# Fitting a minibinder to a DUF5615 domain-containing protein

An arginine-rich surface poses an awkward chemical problem. Its positive charges invite acidic partners, but water competes for every salt bridge, and any nonpolar patches in between need a different kind of side chain altogether. This site on a bacterial DUF5615 domain-containing protein presented that mixture to a 94-residue helical minibinder. All structures and effects on binding described here came from a prediction model, and none was measured.

The target: MDKVKIYTDEDLAIAISRALRLRGFKAYTTIEQGRSNSSDEEQIEYATSIGAVLLTHNVQDFPRIHYEFMRRGEHHCGIIIAKQVSVGEIVRSFLHLASTLSAEDMEDRLEYLSNW

The starting binder: QSPLERMEKAFDNFQEKMGELVEKVKENPNAISKDELADLANDILNEFLEELEDISSESSPEEMEKAYDEMEDMLDEAFDAEDDLLELYKELKQ

Predicted structure:
Amino acid sequence: MDKVKIYTDEDLAIAISRALRLRGFKAYTTIEQGRSNSSDEEQIEYATSIGAVLLTHNVQDFPRIHYEFMRRGEHHCGIIIAKQVSVGEIVRSFLHLASTLSAEDMEDRLEYLSNW
Amino acid sequence: QSPLERMEKAFDNFQEKMGELVEKVKENPNAISKDELADLANDILNEFLEELEDISSESSPEEMEKAYDEMEDMLDEAFDAEDDLLELYKELKQ
Repeated sequence: MDKVKIYTDEDLAIAISRALRLRGFKAYTTIEQGRSNSSDEEQIEYATSIGAVLLTHNVQDFPRIHYEFMRRGEHHCGIIIAKQVSVGEIVRSFLHLASTLSAEDMEDRLEYLSNW
Repeated sequence: QSPLERMEKAFDNFQEKMGELVEKVKENPNAISKDELADLANDILNEFLEELEDISSESSPEEMEKAYDEMEDMLDEAFDAEDDLLELYKELKQ
């Protein structure tokens, strides 16, 4: 149905967001939104407020936050974990994921780009 | 100038800059750290991507639709060029 919208944390290269926008996705970065000093919890709350999936390199904190949200019955629009690999690898894996999963499919979901 | 012609010029510039960086790495891979190389390559890539975004924002949907397949090819080639550079660096630093 609707394509995923992406919000990247400050650790992702801005080239990822630019490439995704050129490929027709709505993509925003923490830096462009002026939120570089936000906590992890503030970041996922912001992404949720704009209907976006959070894309992050933070393999430790965001999986924990995801499971805390699920235990509390709280909602987010999705979290995608990307390892520290090239911009090209991240974009290719994301495009594969997004060809399979809609924005609705990603709600309250944790995904690892290494699986895509 | 059509969006595709503008994109081709931007891509030629990207290829020239990446080629210069490849030559510098081949001449002396020890003169640059992995992090410095990645930063330079990302700067070159970002310049190209920003130029493509400018072209896209300044073009009609119909113009962009006609250029989209070639743009996708350029993007794939740009990502491959960055990957190839970083792999070359790893091979030379062994």

The binder began with its second and third helices against the target. Its L45, L49, L52, M71, L75 and F79 covered nonpolar target residues, including A15, A19, L22 and V87. Its E53, D76, D80 and D83 formed salt bridges with the target's R18, R21, R23 and R92. Each mutant was compared with the baseline, the best design up to that point, and all mutations were in the binder.

1. N46Q, L49I and L75P were predicted to diminish binding sharply. The model found no reliable placement for this mutant. In the baseline, N46 hydrogen-bonded to the target's R18, L49 lay against A15 and R18, and L75 covered L22. A proline inside helix 3 was a plausible culprit, since proline cannot donate a backbone hydrogen bond.

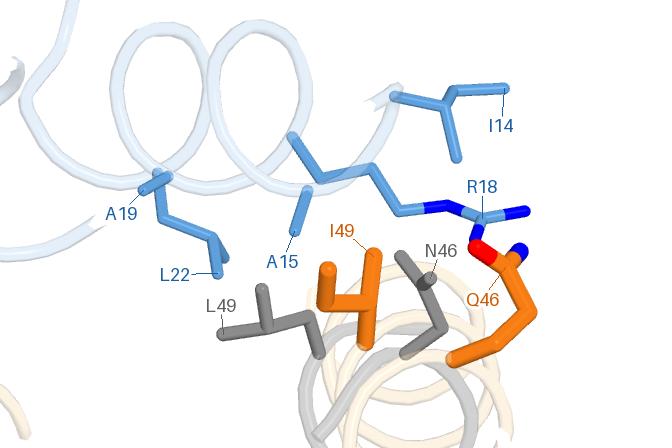
L49I and N46Q overlaid on the earlier pose near the target's A15, R18 and L22, with old side chains gray, new ones orange and target residues blue. These views use one predicted model apiece and draw its polar contacts as dashes; the text follows the consensus of the predictions, so the two can differ.

2. A38L with E72Y was predicted to boost binding. L38 brushed the target's Q84, V85 and S86, where alanine had made no steady contact. Y72 rested on the target's R23 as glutamate had, perhaps offering a broader face to the flat guanidinium group. The binder's L49 also reached the target's A19. Either mutation could have been responsible, and both entered the baseline.

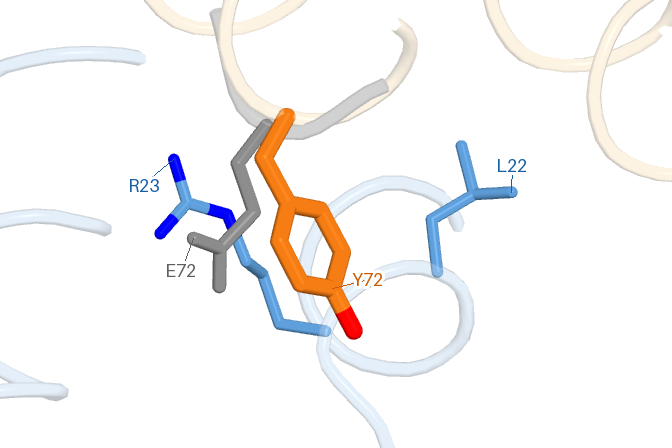
E72Y beside the target's L22 and R23.

3. For N42Q and L45I, the prediction was a large loss of binding. These helix 2 positions had touched the target's A13 and V87, respectively. Neither replacement held a steady contact, and the binder adopted a different pose. Although both swaps preserved the chemistry, length and branching may have mattered here.

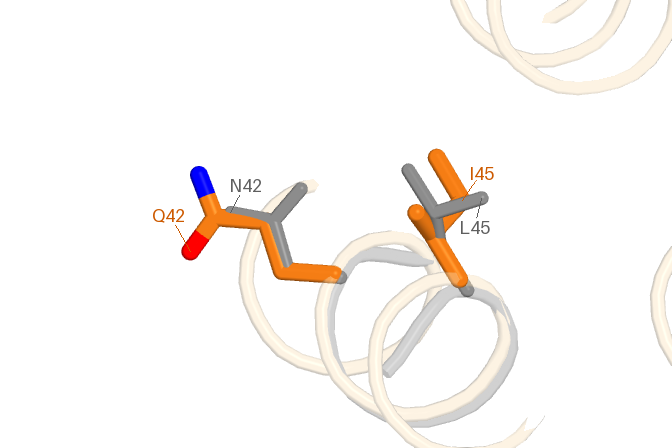
N42Q and L45I, with the old binder laid onto the new pose and no target residue near enough to draw.

4. L52M, M71K and D83P together greatly diminished predicted binding. M52 still covered the target's L22, while K71 traded packing on that residue for a hydrogen bond to its backbone. P83 gave up aspartate's hydrogen bond to the target's S86 and salt bridge to R92. The binder's D80 picked up R92, but its F79 slipped off V87. Both the proline and a charge beside nonpolar surface were likely liabilities.

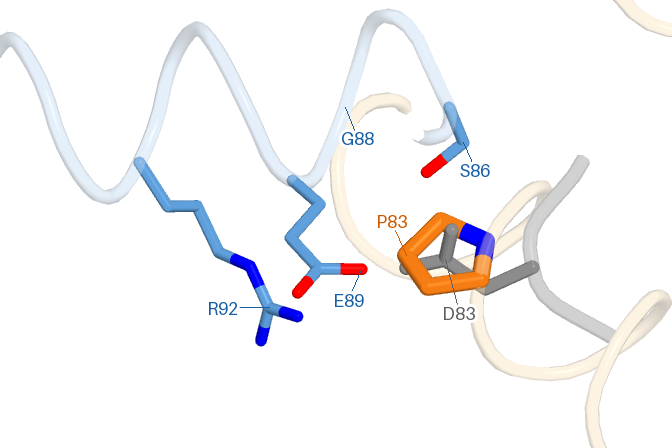
D83P near the target's S86, G88, E89 and R92.

5. E50K and E82Q left predicted binding about the same. K50 still lay along the target's R18 but lost the salt bridge. Q82 only skimmed the target's S86, V87 and G88, without glutamate's hydrogen bond to the V87 backbone. Neither bond seemed essential, and the baseline was kept.

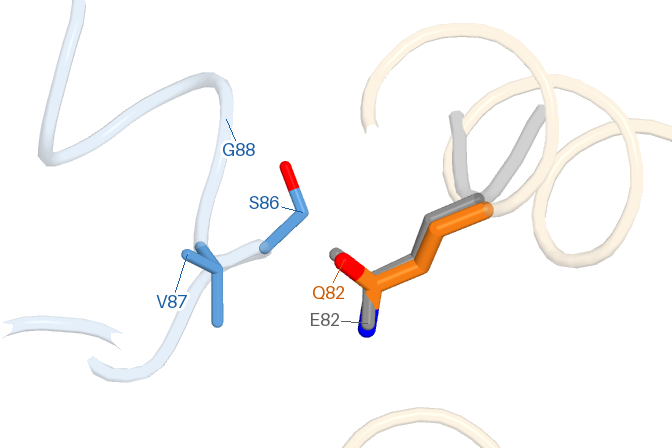
E82Q next to the target's S86, V87 and G88.

6. Pairing E50R with E53Q was predicted to diminish binding. R50 placed a positive charge close to the target's R18. Q53 kept only a hydrogen bond to R18, whereas E53 had formed salt bridges with R18 and R21 and packed against L22. Since lysine had been tolerated at 50, the loss of E53 looked more suspect, though repulsion may have contributed.

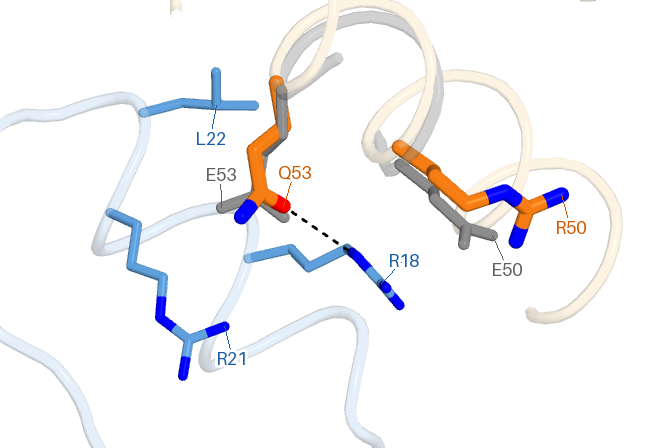
E53Q and E50R facing the target's R18, R21 and L22.

7. With N46E and E50Y, predicted binding was essentially unchanged. E46 replaced a hydrogen bond to the target's R18 with a salt bridge and packed against I14, A15 and R18. Y50 kept contact with R18 but lost its salt bridge. The acid had effectively moved one helical turn, which may explain the draw. Neither mutation was retained.

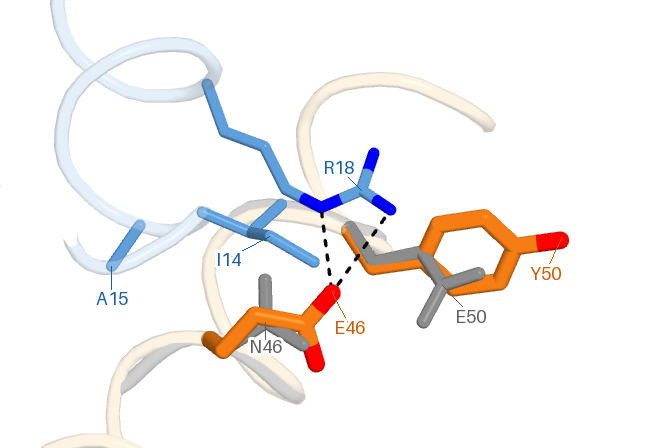
N46E and E50Y around the target's I14, A15 and R18.

8. E47V, L49F and S56V were predicted to boost binding. F49 met the same target residues as leucine (A15, R18, A19 and L22), and its larger ring may have filled that patch better. V56 just reached the target's L22, which serine had not steadily touched, and position 47 stayed off the interface. On helix 3, the binder's D76, F79 and D80 gained contacts with the target's R92. All three mutations joined the baseline.

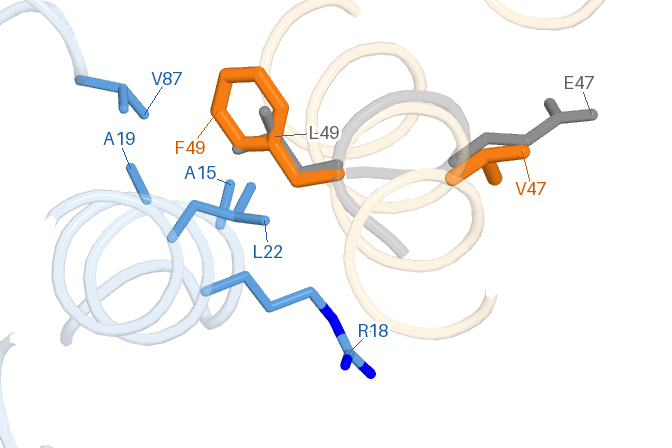
L49F and E47V, shown with the target's A15, R18, A19, L22 and V87.

9. Predicted binding fell steeply with F49L, D76H and E82P. Leucine at 49 no longer reached the target's A19. H76 lost aspartate's salt bridges to the target's R23 and R92, and P82 lost glutamate's hold on S86 and the V87 backbone. Leucine had served in earlier baselines, so the missing acid and the helix proline probably did much of the damage.

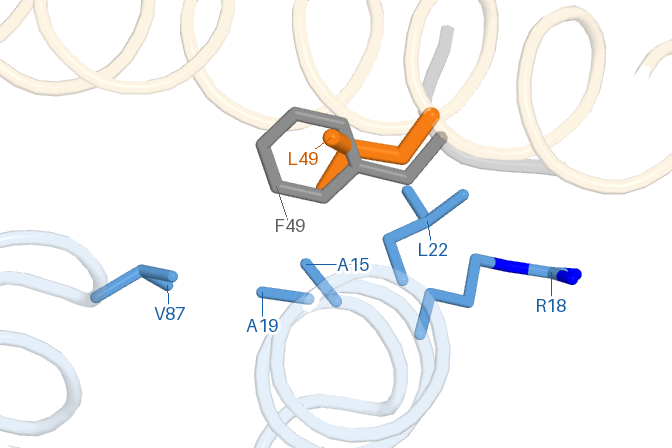
F49L against the target's A15, R18, A19 and L22.

10. N46A, F49I and L52F were predicted to diminish binding substantially. A46 touched the target's A15 and hydrogen-bonded to R18 through the backbone, while I49 fell short of A19. F52 stayed on the target's L22, but the binder's M71 and L75 came off it, and its E53 lost the bridge to R21. The bulkier ring at 52 may have crowded its neighbours.

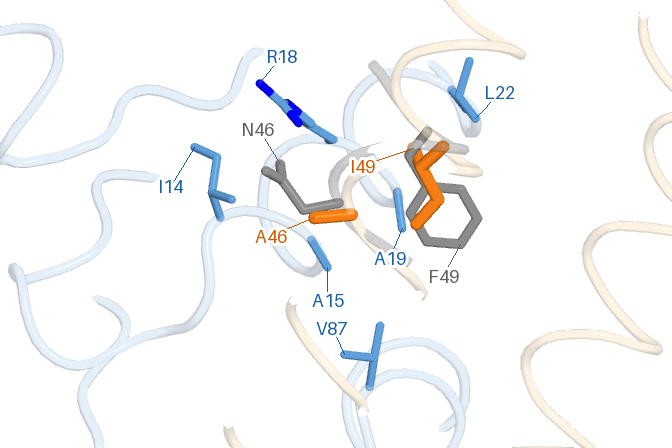
F49I and N46A near the target's A15, R18, A19 and L22.

11. The combination of E53Y and M71W greatly diminished predicted binding. No dependable pose emerged, so the new contacts were unknown. Tyrosine removed the charge that had paired with the target's R18 and R21, and tryptophan may have been too large for methionine's place against L22.

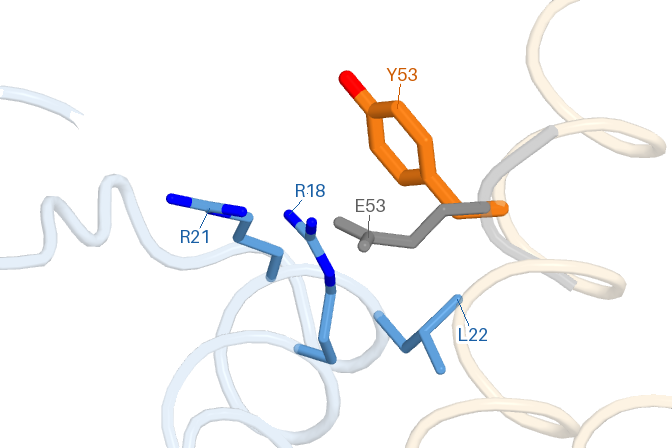
E53Y with the target's R18, R21 and L22.

12. L52Y and E82K also brought a large predicted drop in binding. Again the binder could not be placed with confidence. L52 had covered the target's L22, where tyrosine would add bulk and a polar hydroxyl. Lysine at 82 could not accept the hydrogen bond that glutamate had taken from the target's V87 backbone.

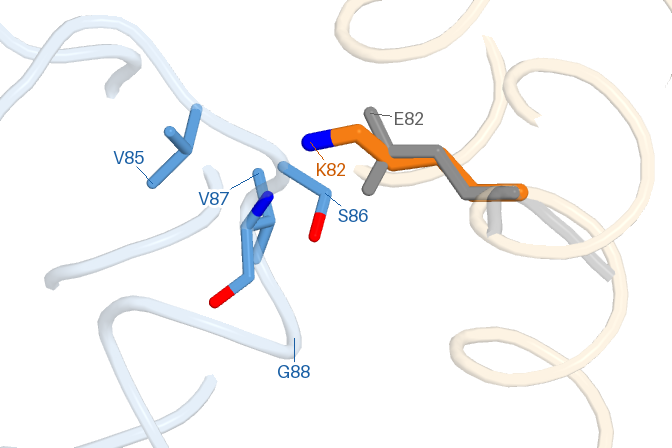
E82K overlaid on the earlier pose beside the target's V85, S86, V87 and G88.

13. N42I plus E82Y was predicted to diminish binding severely. I42 kept the contact with the target's A13, and both new side chains packed on V87, with Y82 forfeiting the backbone hydrogen bond. Meanwhile the binder's L45 lost V87, and its D76 salt bridge and F79 packing with the target's R92 disappeared. The new nonpolar contacts seemed to displace better ones.

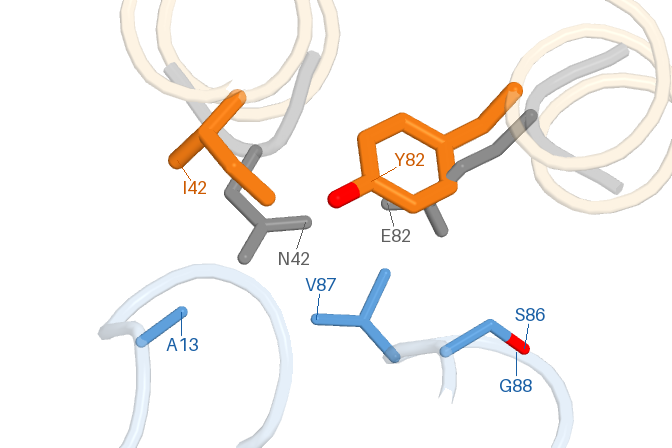
E82Y and N42I around the target's A13, S86 and V87.

14. M7Q and V47T made no appreciable difference to predicted binding. Neither position, on helix 1 and helix 2 respectively, touched the target steadily before or after. The baseline stayed, and the result suggested that valine at 47 had not been essential to the gain in mutant 8.

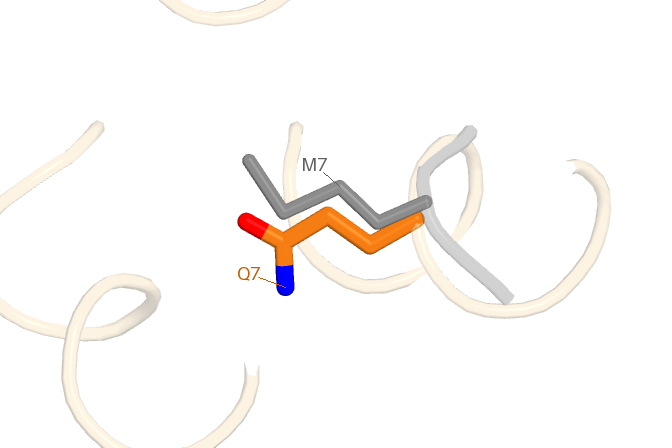
M7Q, with no target residue close enough to show.

15. F49Y and E50Y were predicted to diminish binding strongly. Y49 touched the same target residues as phenylalanine, and Y50 stayed on the target's R18 without a salt bridge. The contacts alone hardly explained so large a drop. Burying a hydroxyl at 49 may have been costly, and unlike mutant 7, this one had no E46 to replace the lost acid.

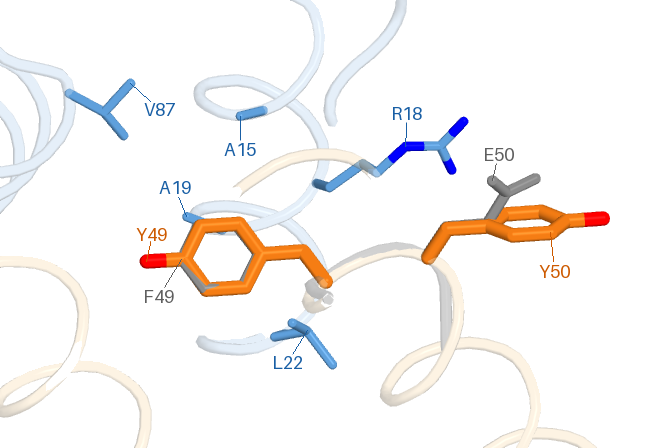
F49Y and E50Y over the target's A15, R18, A19 and L22.

16. L38Q, E82H and L86Q diminished predicted binding. Both leucines had grazed the target's S86, and E82 had packed on it while bonding to the V87 backbone. None of the replacements made steady contact. The binder's N42 also left the target's A13, and D76 and F79 lost contacts with R92, suggesting that this edge helped seat both helices.

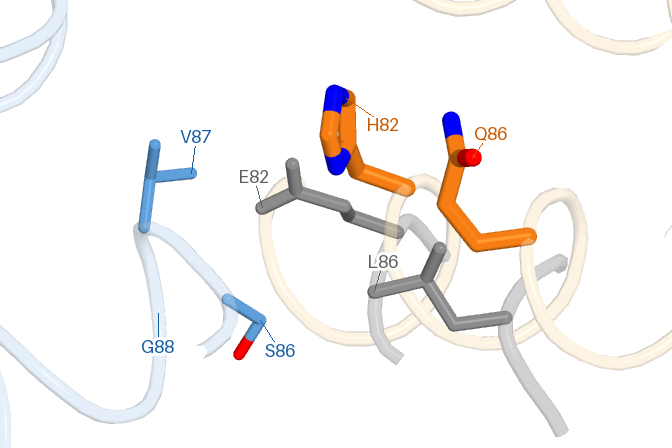
E82H and L86Q near the target's S86, V87 and G88.

17. Predicted binding dropped sharply with E53Y, Y72T and D76Q. Y53 kept only the contact with the target's L22, losing R18 and R21. T72 and Q76 both let go of the target's R23, and the binder's D76 and D80 salt bridges to R92 vanished. Removing two acids and a ring from this arginine-rich surface probably cost too much at once.

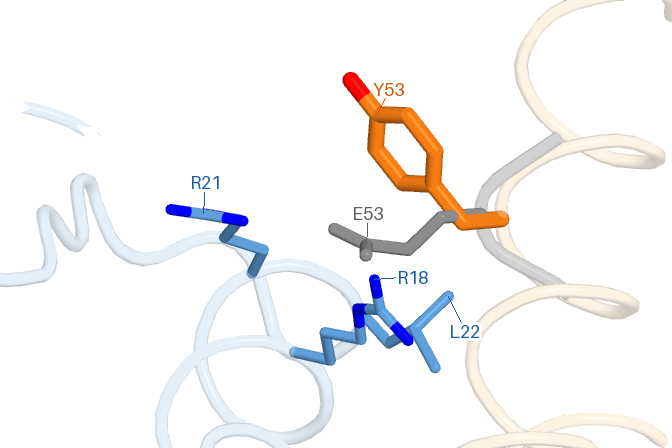
E53Y beside the target's R18, R21 and L22.

18. F49Y, E50D and Y72K were predicted to diminish binding considerably. Y49 retained the ring's contacts and D50 preserved the salt bridge to the target's R18, but K72 scarcely reached R23, a like charge. The binder's D76 lost its bridge to the target's R92, and F79 left V87. Keeping an acid at 50 did not rescue a tyrosine at 49, although K72 clouded the comparison.

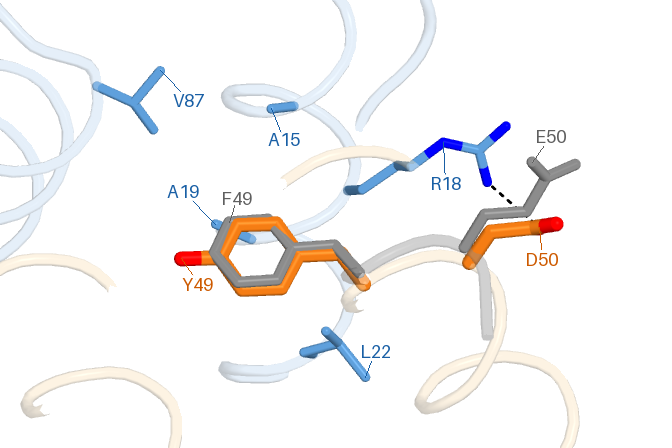
F49Y and E50D with the target's A15, R18, A19 and L22.

19. F49I with E50Y was predicted to diminish binding. I49 held the target's R18 and A19 but lost A15 and L22, while Y50 gave up the R18 salt bridge. The binder's F79 also came off A19. The decline was milder than for mutant 15, which differed only at 49, so isoleucine was preferred to tyrosine there despite its smaller footprint.

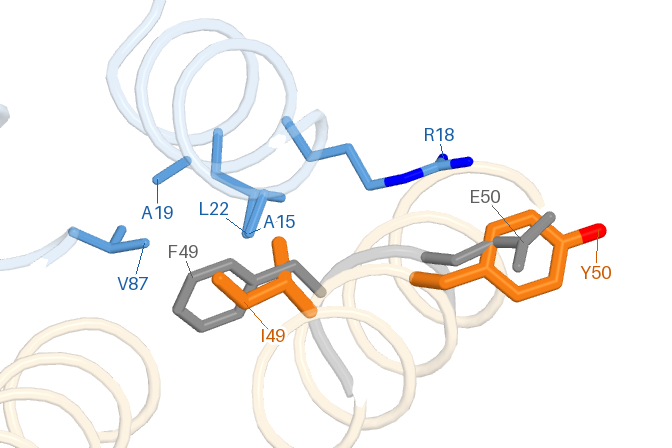
F49I and E50Y near the target's A15, R18, A19 and L22.

The best design overall was mutant 8, carrying A38L, E47V, L49F, S56V and E72Y. It had a confidently modelled interface and was predicted to bind far better than the starting design.

Its sequence: QSPLERMEKAFDNFQEKMGELVEKVKENPNAISKDELLDLANDILNVFFEELEDIVSESSPEEMEKAYDEMYDMLDEAFDAEDDLLELYKELKQ

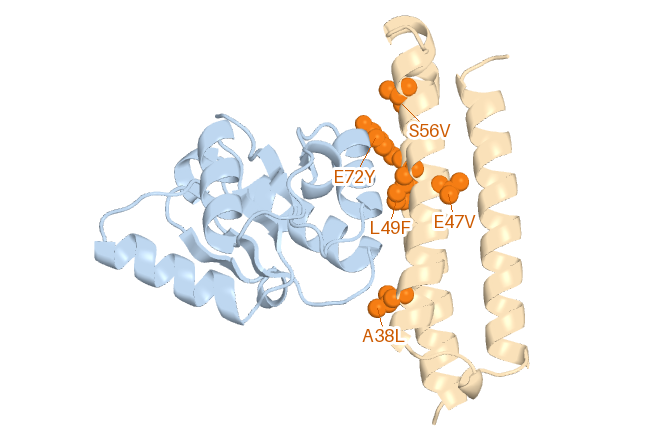
The final complex, with the target pale blue, the binder pale orange and the side chains changed from the start shown as orange spheres.

For this target, the predictions favored a closely fitted nonpolar centre bordered by acids, though grouped mutations left individual contributions uncertain. The centre used the binder's F49 over the target's A15, R18, A19 and L22, with L52, M71 and L75 around L22, and L45 and F79 at V87. Acids at binder positions 53, 76, 80 and 83 met the target's R18, R21, R23 and R92, while Y72 lay against R23. At the edge, the binder's L38, N42 and E82 lay by the target's loops. Positions 7 and 47 were permissive, and the acid at 50 could be given up in some combinations.

The predictions disfavored mutants with proline in helix 3, tyrosine at 49, aromatic bulk at 52 or 71, lysine at 71 or 72, or no acid at 53 or 76.